Scientist: The target is a predicted transcriptional regulator from Chitinophaga terrae.

Target sequence: MVLRPTNGELEILQVLWQYGPSTVRFINDKLNEAKQVVYTSTLKLMQLMAEKGMLEKDESGMKHIYTACLDETATKSYLLNCFVNTTFNGSAGKLILQLLADKNTAKEELEMVKDMLGKLDGFK

Starting binder: SEDDEDRRRYRRLMRRFRRRRRRNSNYPLEYAILEHLLIRLWEYFSERGESRDAVILIERLVRKIARR

Computed backbone of the complex, before any changes:
């Protein structure tokens, strides 16, 4: 079974990938730098993530230390592949074109982007 | 050299993108997907000796994302 993190779980994984093994207190403090997050909510979610196998908990010390079990590159690659396959019929080039094209994009610029995307044969 | 210059510009663009990700915490899934897309683009083009094309494409993507 492949584990797909939710947005909340991904926020926790991002901190663990950046700072390494950490306590719940450290993770909650980092999350609070961006938005208000109740400590007990972070604790409960990290315990659930450990039960699901996303995190590993080390109980050998006075404070429990959590480590991400999911590899950062593999997880992000999986998320990209899922998104491209479900929304763009497996074509990352279509995703790139969608991101770059808007109503203000000149026709010549759009054609230059399409030419560059044509060089992506085998991309993925 | 030109390859070294392209690599330095790529690294600067990625630092800018990652800094923006921290400031826009509302979209963690979208930023994770976009970050990896940019990394794959760099790797794909640079392996083929076309690092300038990668930088051009990545810069355009980062600018569009920053405008949202």
């Amino acid at each position: 079974m492949v584990l797909r993190p939710t947005n909340g779980e991904l926020e926790i994984l991002q901190v663990l990938w950046q700072y390494g093994p950490s306590t719940v207190r450290f993770i909650n403090d980092k999350l609070n730098e961006a938005k208000q997050v109740v400590y007990t909510s972070t604790l409960k979610l990290m315990q659930l993530m450990a039960e699901k196998g996303m995190l590993e908990k080390d109980e050998s010390g006075m404070k429990h230390i959590y480590t991400a079990c999911l590899d950062e590159t593999a997880t992000k690659s999986y998320l990209l592949n899922c998104f491209v396959n479900t929304t763009f019929n497996g074509s990352a080039g279509k995703l790139i074109l969608q991101l770059l094209a808007d109503k203000n994009t000149a026709k010549e610029e759009l054609e230059m982007v399409k030419d560059m995307l044509g060089k992506l044969d085998g991309f993925k | 050299s030109e390859d070294d210059e392209d690599r330095r510009r790529y690294r600067r663009l990625m630092r800018r993108f990652r800094r923006r990700r921290r400031r826009n915490s509302n979209y963690p899934l979208e930023y994770a997907i976009l970050e990896h897309l940019l990394i794959r683009l760099w790797e794909y083009f640079s392996e083929r000796g076309e690092s300038r094309d990668a930088v051009i494409l990545i810069e355009r993507l980062v600018r569009k994302i920053a405008r949202r």

Colleague: All structures and binding effects here, however believable, are computed rather than measured.

Scientist: What happens with phenylalanine in place of the binder's Leu37 and lysine in place of Leu57?

Colleague: The design ranks lower, with no reliable pose. Leu37, in the binder's second helix, touches target Leu80, Leu95, Ile96 and Phe123; Leu57, in the third, touches target Ile96 and Met116. Extra bulk or charge could disturb these oily contacts.

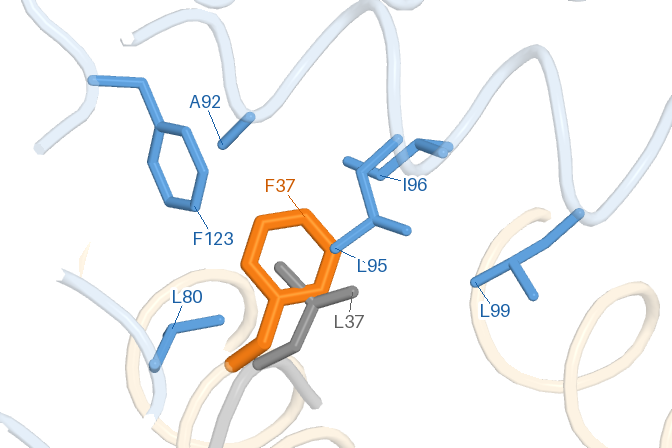
Phenylalanine in place of Leu37 on the parent's pose near target Leu80, Leu95 and Ile96, with the old side chain gray, the new orange and target residues blue. Only one of the repeated predictions is pictured each time, with dashes for its possible hydrogen bonds; the text follows the consensus of the predictions, so the two can differ.

Scientist: And tryptophan in place of Ala32, tyrosine in place of Ile33, isoleucine in place of Leu57 and phenylalanine in place of Lys64?

Colleague: The calculation disfavors them and cannot place the binder confidently. In the parent sequence, Ala32 meets target Lys76, Ile33 meets target Leu79, Leu80 and Phe83, and Lys64 pairs with target Asp102. Crowding or losing that salt bridge might be responsible.

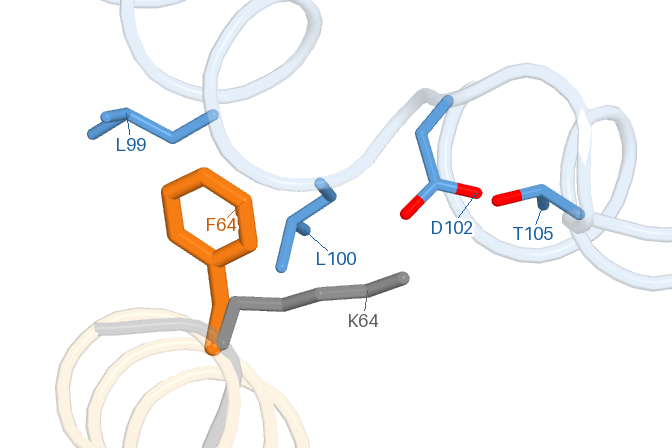
Phenylalanine in place of Lys64 on the parent's pose, near target Leu100 and Asp102.

Scientist: What about just tryptophan in place of Ile33?

Colleague: It is a poorer predicted binder, without a dependable pose. The large ring probably doesn't fit where isoleucine nestles against target Leu79, Leu80 and Phe83.

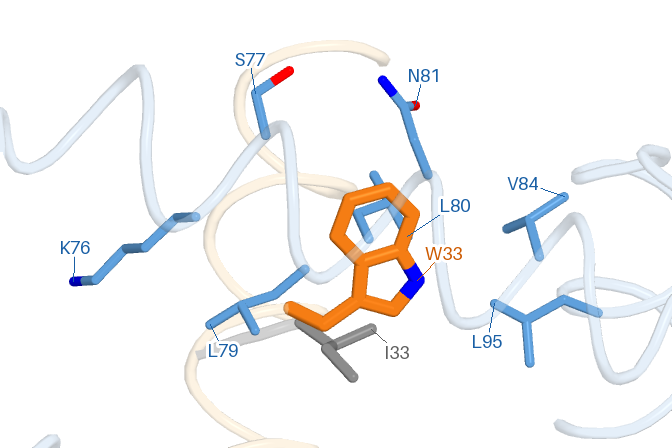
Tryptophan in place of Ile33 on the parent's pose, near target Leu79 and Leu80.

Scientist: Tryptophan in place of Tyr44, with glutamate in place of Leu61?

Colleague: That pair is expected to hurt, and the pose is uncertain. Tyr44 hydrogen-bonds to the target's backbone and rests on its Leu120 and Phe123. Leu61 contacts target Ile96, Leu99 and Leu100, where burying a charge would be costly, though either mutation could contribute.

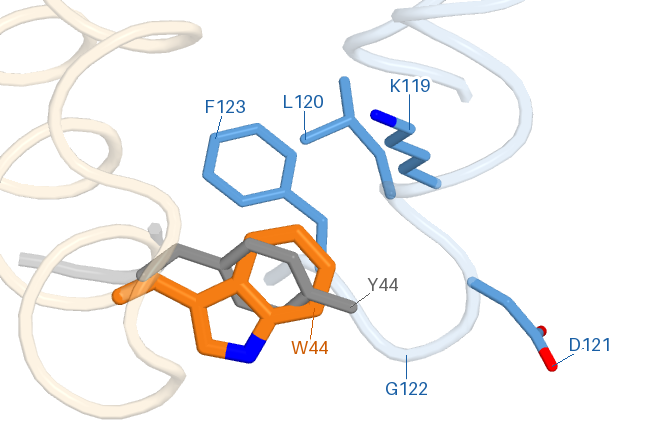
Tryptophan in place of Tyr44 on the parent's pose, near target Leu120 and Phe123.

Scientist: How does isoleucine in place of His36 fare?

Colleague: It ranks higher and becomes the parent sequence. This second-helix position keeps target Lys76 and Leu80 but loses Ser77, while binder Leu37 loses target Leu80. Fewer contacts don't explain the gain; perhaps a nonpolar side chain better suits the leucine and the lysine's hydrocarbon stem.

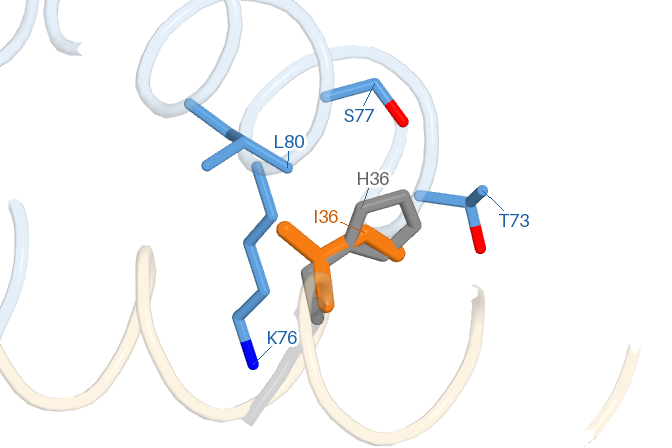
Isoleucine in place of His36, near target Lys76, Ser77 and Leu80.

Scientist: Now lysine in place of Leu37 and histidine in place of Tyr44?

Colleague: They are predicted to impair binding greatly, leaving no trustworthy pose. Lysine would bring charge among target Leu95, Ile96 and Phe123, and histidine might not reproduce tyrosine's packing. Their effects can't be separated.

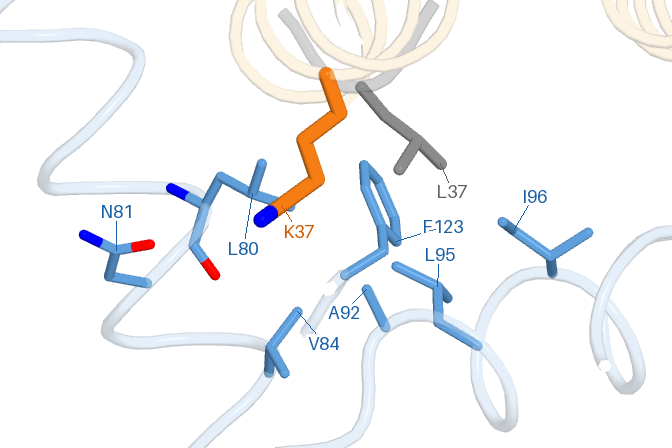
Lysine in place of Leu37 on the parent's pose, near target Leu95, Ile96 and Phe123.

Scientist: Take glutamate in place of Ala32, valine in place of Ile36, and lysine in place of both Leu57 and Leu61.

Colleague: The design ranks far lower, its placement unresolved. Ala32 and Ile36 both touch target Lys76, while Leu57 now only grazes the target. The lysines would face hydrophobic residues around target Leu100, a plausible cause among several.

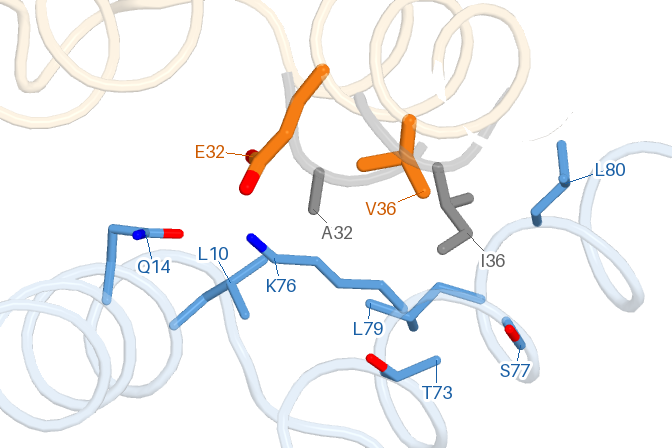
Valine in place of Ile36 and glutamate in place of Ala32 on the parent's pose, near target Lys76 and Leu80.

Scientist: Asparagine in place of Ala32, plus serine in place of Arg60?

Colleague: These are strongly disfavored, and no clear pose emerges. Serine gives up the third helix's salt bridge to target Glu109, and asparagine may crowd target Lys76. Both also support helices less well than the residues they replace.

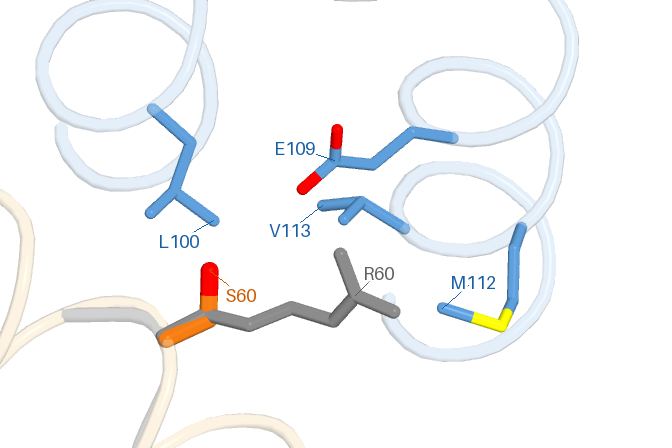
Serine in place of Arg60 on the parent's pose, near target Glu109 and Met112.

Scientist: What does alanine in place of Pro28 do?

Colleague: It ranks about level, so the parent sequence stays. At the start of the second helix, packing against target Leu10 survives, but that against Asn7 and Glu11 goes. New backbone hydrogen bonds to target Asn7, and a bond from binder Asn26 to target Lys35, may compensate.

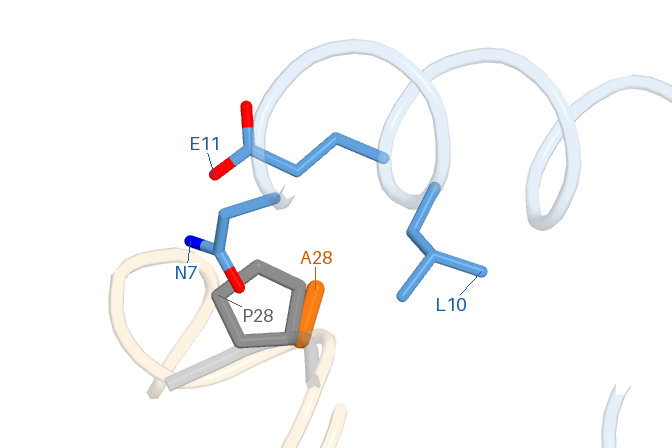
Alanine in place of Pro28, near target Asn7, Leu10 and Glu11.

Scientist: And valine in place of Leu61?

Colleague: That is a much poorer predicted binder, with no convincing pose. Valine is still hydrophobic, but probably too short to reach target Leu99 and Leu100 as leucine does.

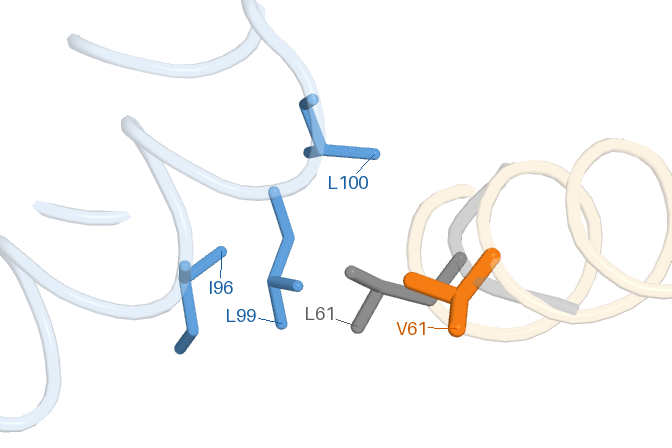
Valine in place of Leu61 on the parent's pose, near target Ile96, Leu99 and Leu100.

Scientist: Consider tyrosine in place of Glu35, leucine in place of Phe45, lysine in place of Glu50 and phenylalanine in place of Leu57.

Colleague: The set is expected to hurt badly, and its pose is unreliable. It removes Glu35's salt bridge to target Lys76, shrinks the side chain lying on target Lys119 and Leu120, and puts positive charge near that Lys119. Any of these, or added bulk at 57, could matter.

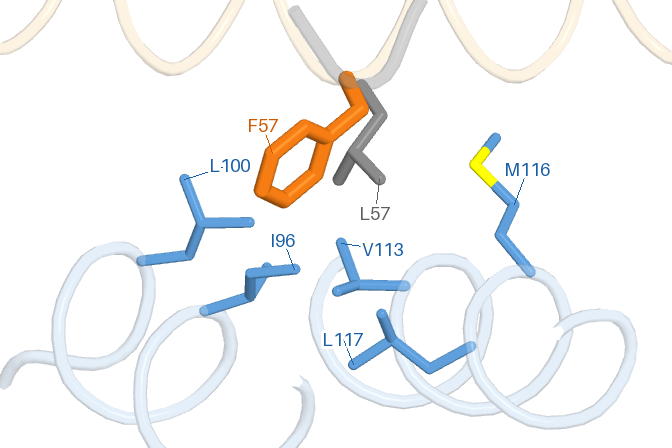
Phenylalanine in place of Leu57 on the parent's pose, near target Ile96, Val113 and Met116.

Scientist: Tyrosine in place of Leu57, alongside glutamate in place of Leu61?

Colleague: The design falls far down the ranking and lacks a settled pose. Glutamate seems ill suited to target Leu99 and Leu100, and tyrosine may crowd the neighboring hydrophobic surface.

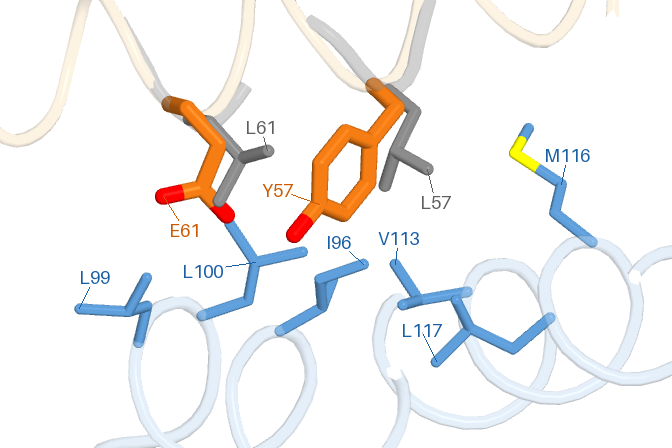
Tyrosine in place of Leu57 and glutamate in place of Leu61 on the parent's pose, near target Leu99, Leu100 and Met116.

Scientist: What about alanine in place of Leu61?

Colleague: The calculation heavily disfavors it, finding no firm pose. Alanine suits helices and carries no charge, so the likely problem is lost packing against target Leu99 and Leu100.

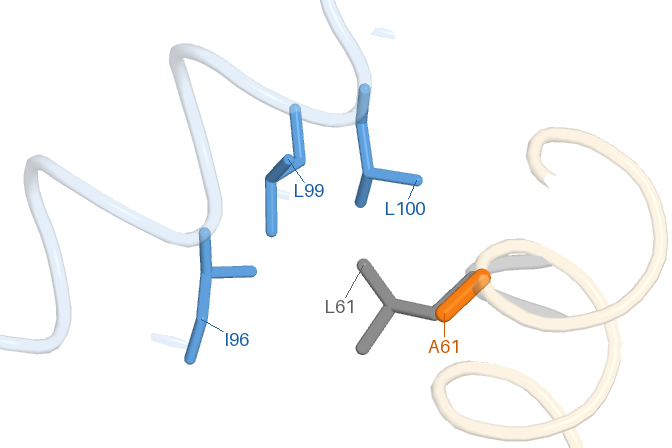
Alanine in place of Leu61 on the parent's pose, near target Leu99 and Leu100.

Scientist: How about glutamine in place of Arg40?

Colleague: It is predicted to improve binding and is carried forward. This second-helix position keeps its hydrogen bond to target Ser77 and contact with Phe123, but loses Asn81 and Leu80. Binder Leu37 regains target Leu80, so the shorter, neutral side chain may leave room for it.

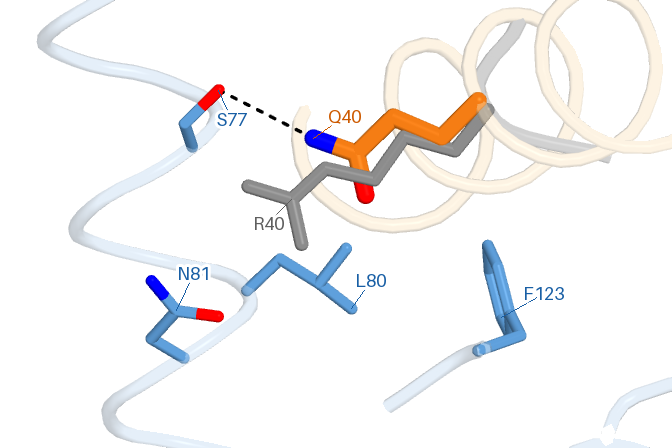
Glutamine in place of Arg40, near target Ser77, Leu80, Asn81 and Phe123.

Scientist: Proline in place of Ser25, alanine in place of Pro28, isoleucine in place of Leu29 and leucine in place of Arg60?

Colleague: Together they make a better predicted binder, the new parent sequence. In the loop, Pro25 settles against target Ala34 and Lys35, which serine hardly reached. Ile29 trades target Leu79 for Thr6 and Asn7, and the backbone at 25, 28 and 29 bonds to that Asn7. Leu60 gives up the salt bridge to target Glu109, which therefore looks dispensable here. No single mutation can take the credit.

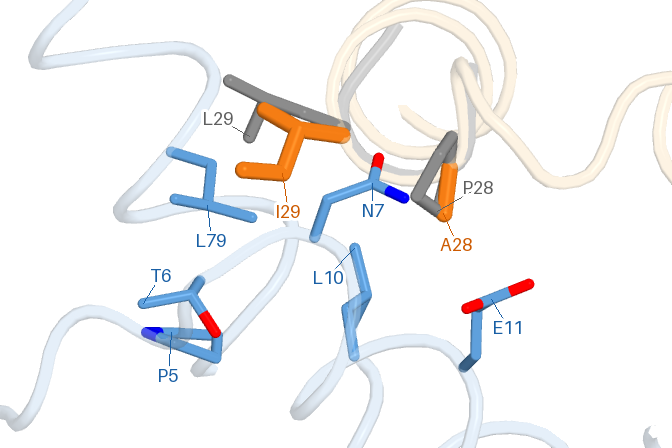
Isoleucine in place of Leu29 and alanine in place of Pro28, near target Thr6, Asn7 and Leu10.

Scientist: Then glycine in place of Asn26 and lysine in place of Ile56?

Colleague: The pair is favored and kept, though the contacts hardly say why. Position 26 loses its hydrogen bond to target Lys35, and 56, in the third helix, now only brushes target Met112 and Met116. Binder Ala28 gains packing on target Asn7, while Pro25 loses its bond there. Glycine may let the loop turn more easily.

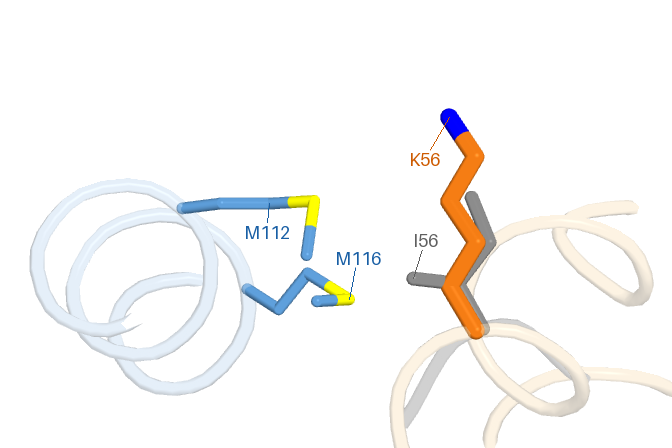
Lysine in place of Ile56, near target Met112 and Met116.

Scientist: And phenylalanine in place of Gly26?

Colleague: It ranks lower, despite packing against target Lys35 where glycine made little contact. Loop flexibility may matter more than that added contact.

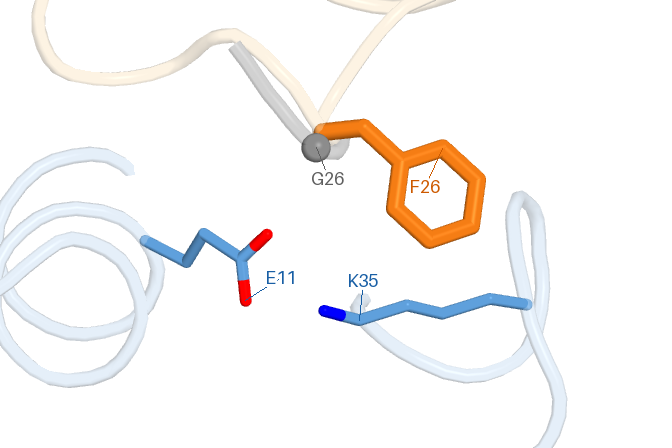
Phenylalanine in place of Gly26, near target Glu11 and Lys35.

Scientist: Leucine in place of Arg20, with alanine in place of Tyr44?

Colleague: These are expected to help, and both stay. Position 20, in the first helix, has no lasting target contact either way. Ala44 keeps only target Leu120, but binder Arg48 takes over the hydrogen bond to the backbone of target Lys119, and Leu37 gains target Leu95. Removing the ring may let neighbors settle, although Leu20 could contribute too.

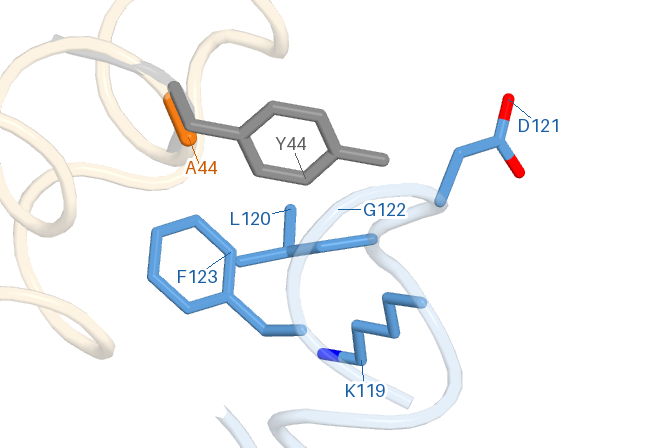
Alanine in place of Tyr44, near target Lys119, Leu120 and Phe123.

Scientist: Which design is best overall, and what does this target want?

Colleague: That last design ranks far above the start and has a confidently predicted interface: SEDDEDRRRYRRLMRRFRRLRRRNPGYAIEYAILEILLIQLWEAFSERGESRDAVKLIELLVRKIARR

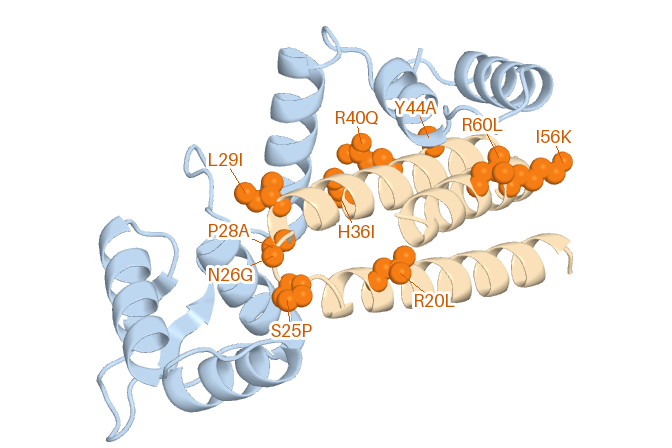
The final complex, with the target pale blue, the binder pale orange and side chains that differ from the start as orange spheres.

Colleague: The predictions favor medium-sized hydrophobic side chains on the binder: Ile33, Ile36 and Leu37 around target Leu80, Leu41 on target Ile96, and Leu61 against target Leu99 and Leu100. Around this core, binder Glu35 pairs with target Lys76, Glu50 and Asp53 with target Lys119, and Lys64 with target Asp102, though none is tested alone. The calculation also prefers glutamine to arginine at 40 and, in combinations, small residues at 26 and 44, with the backbone at 28 and 29 bonding to target Asn7.

The clearest things to avoid are a shorter side chain at 61, tryptophan at 33 and phenylalanine at 26. Charge at 37, 57 or 61 and larger residues at 32 also accompany poorer predictions, but only alongside other mutations.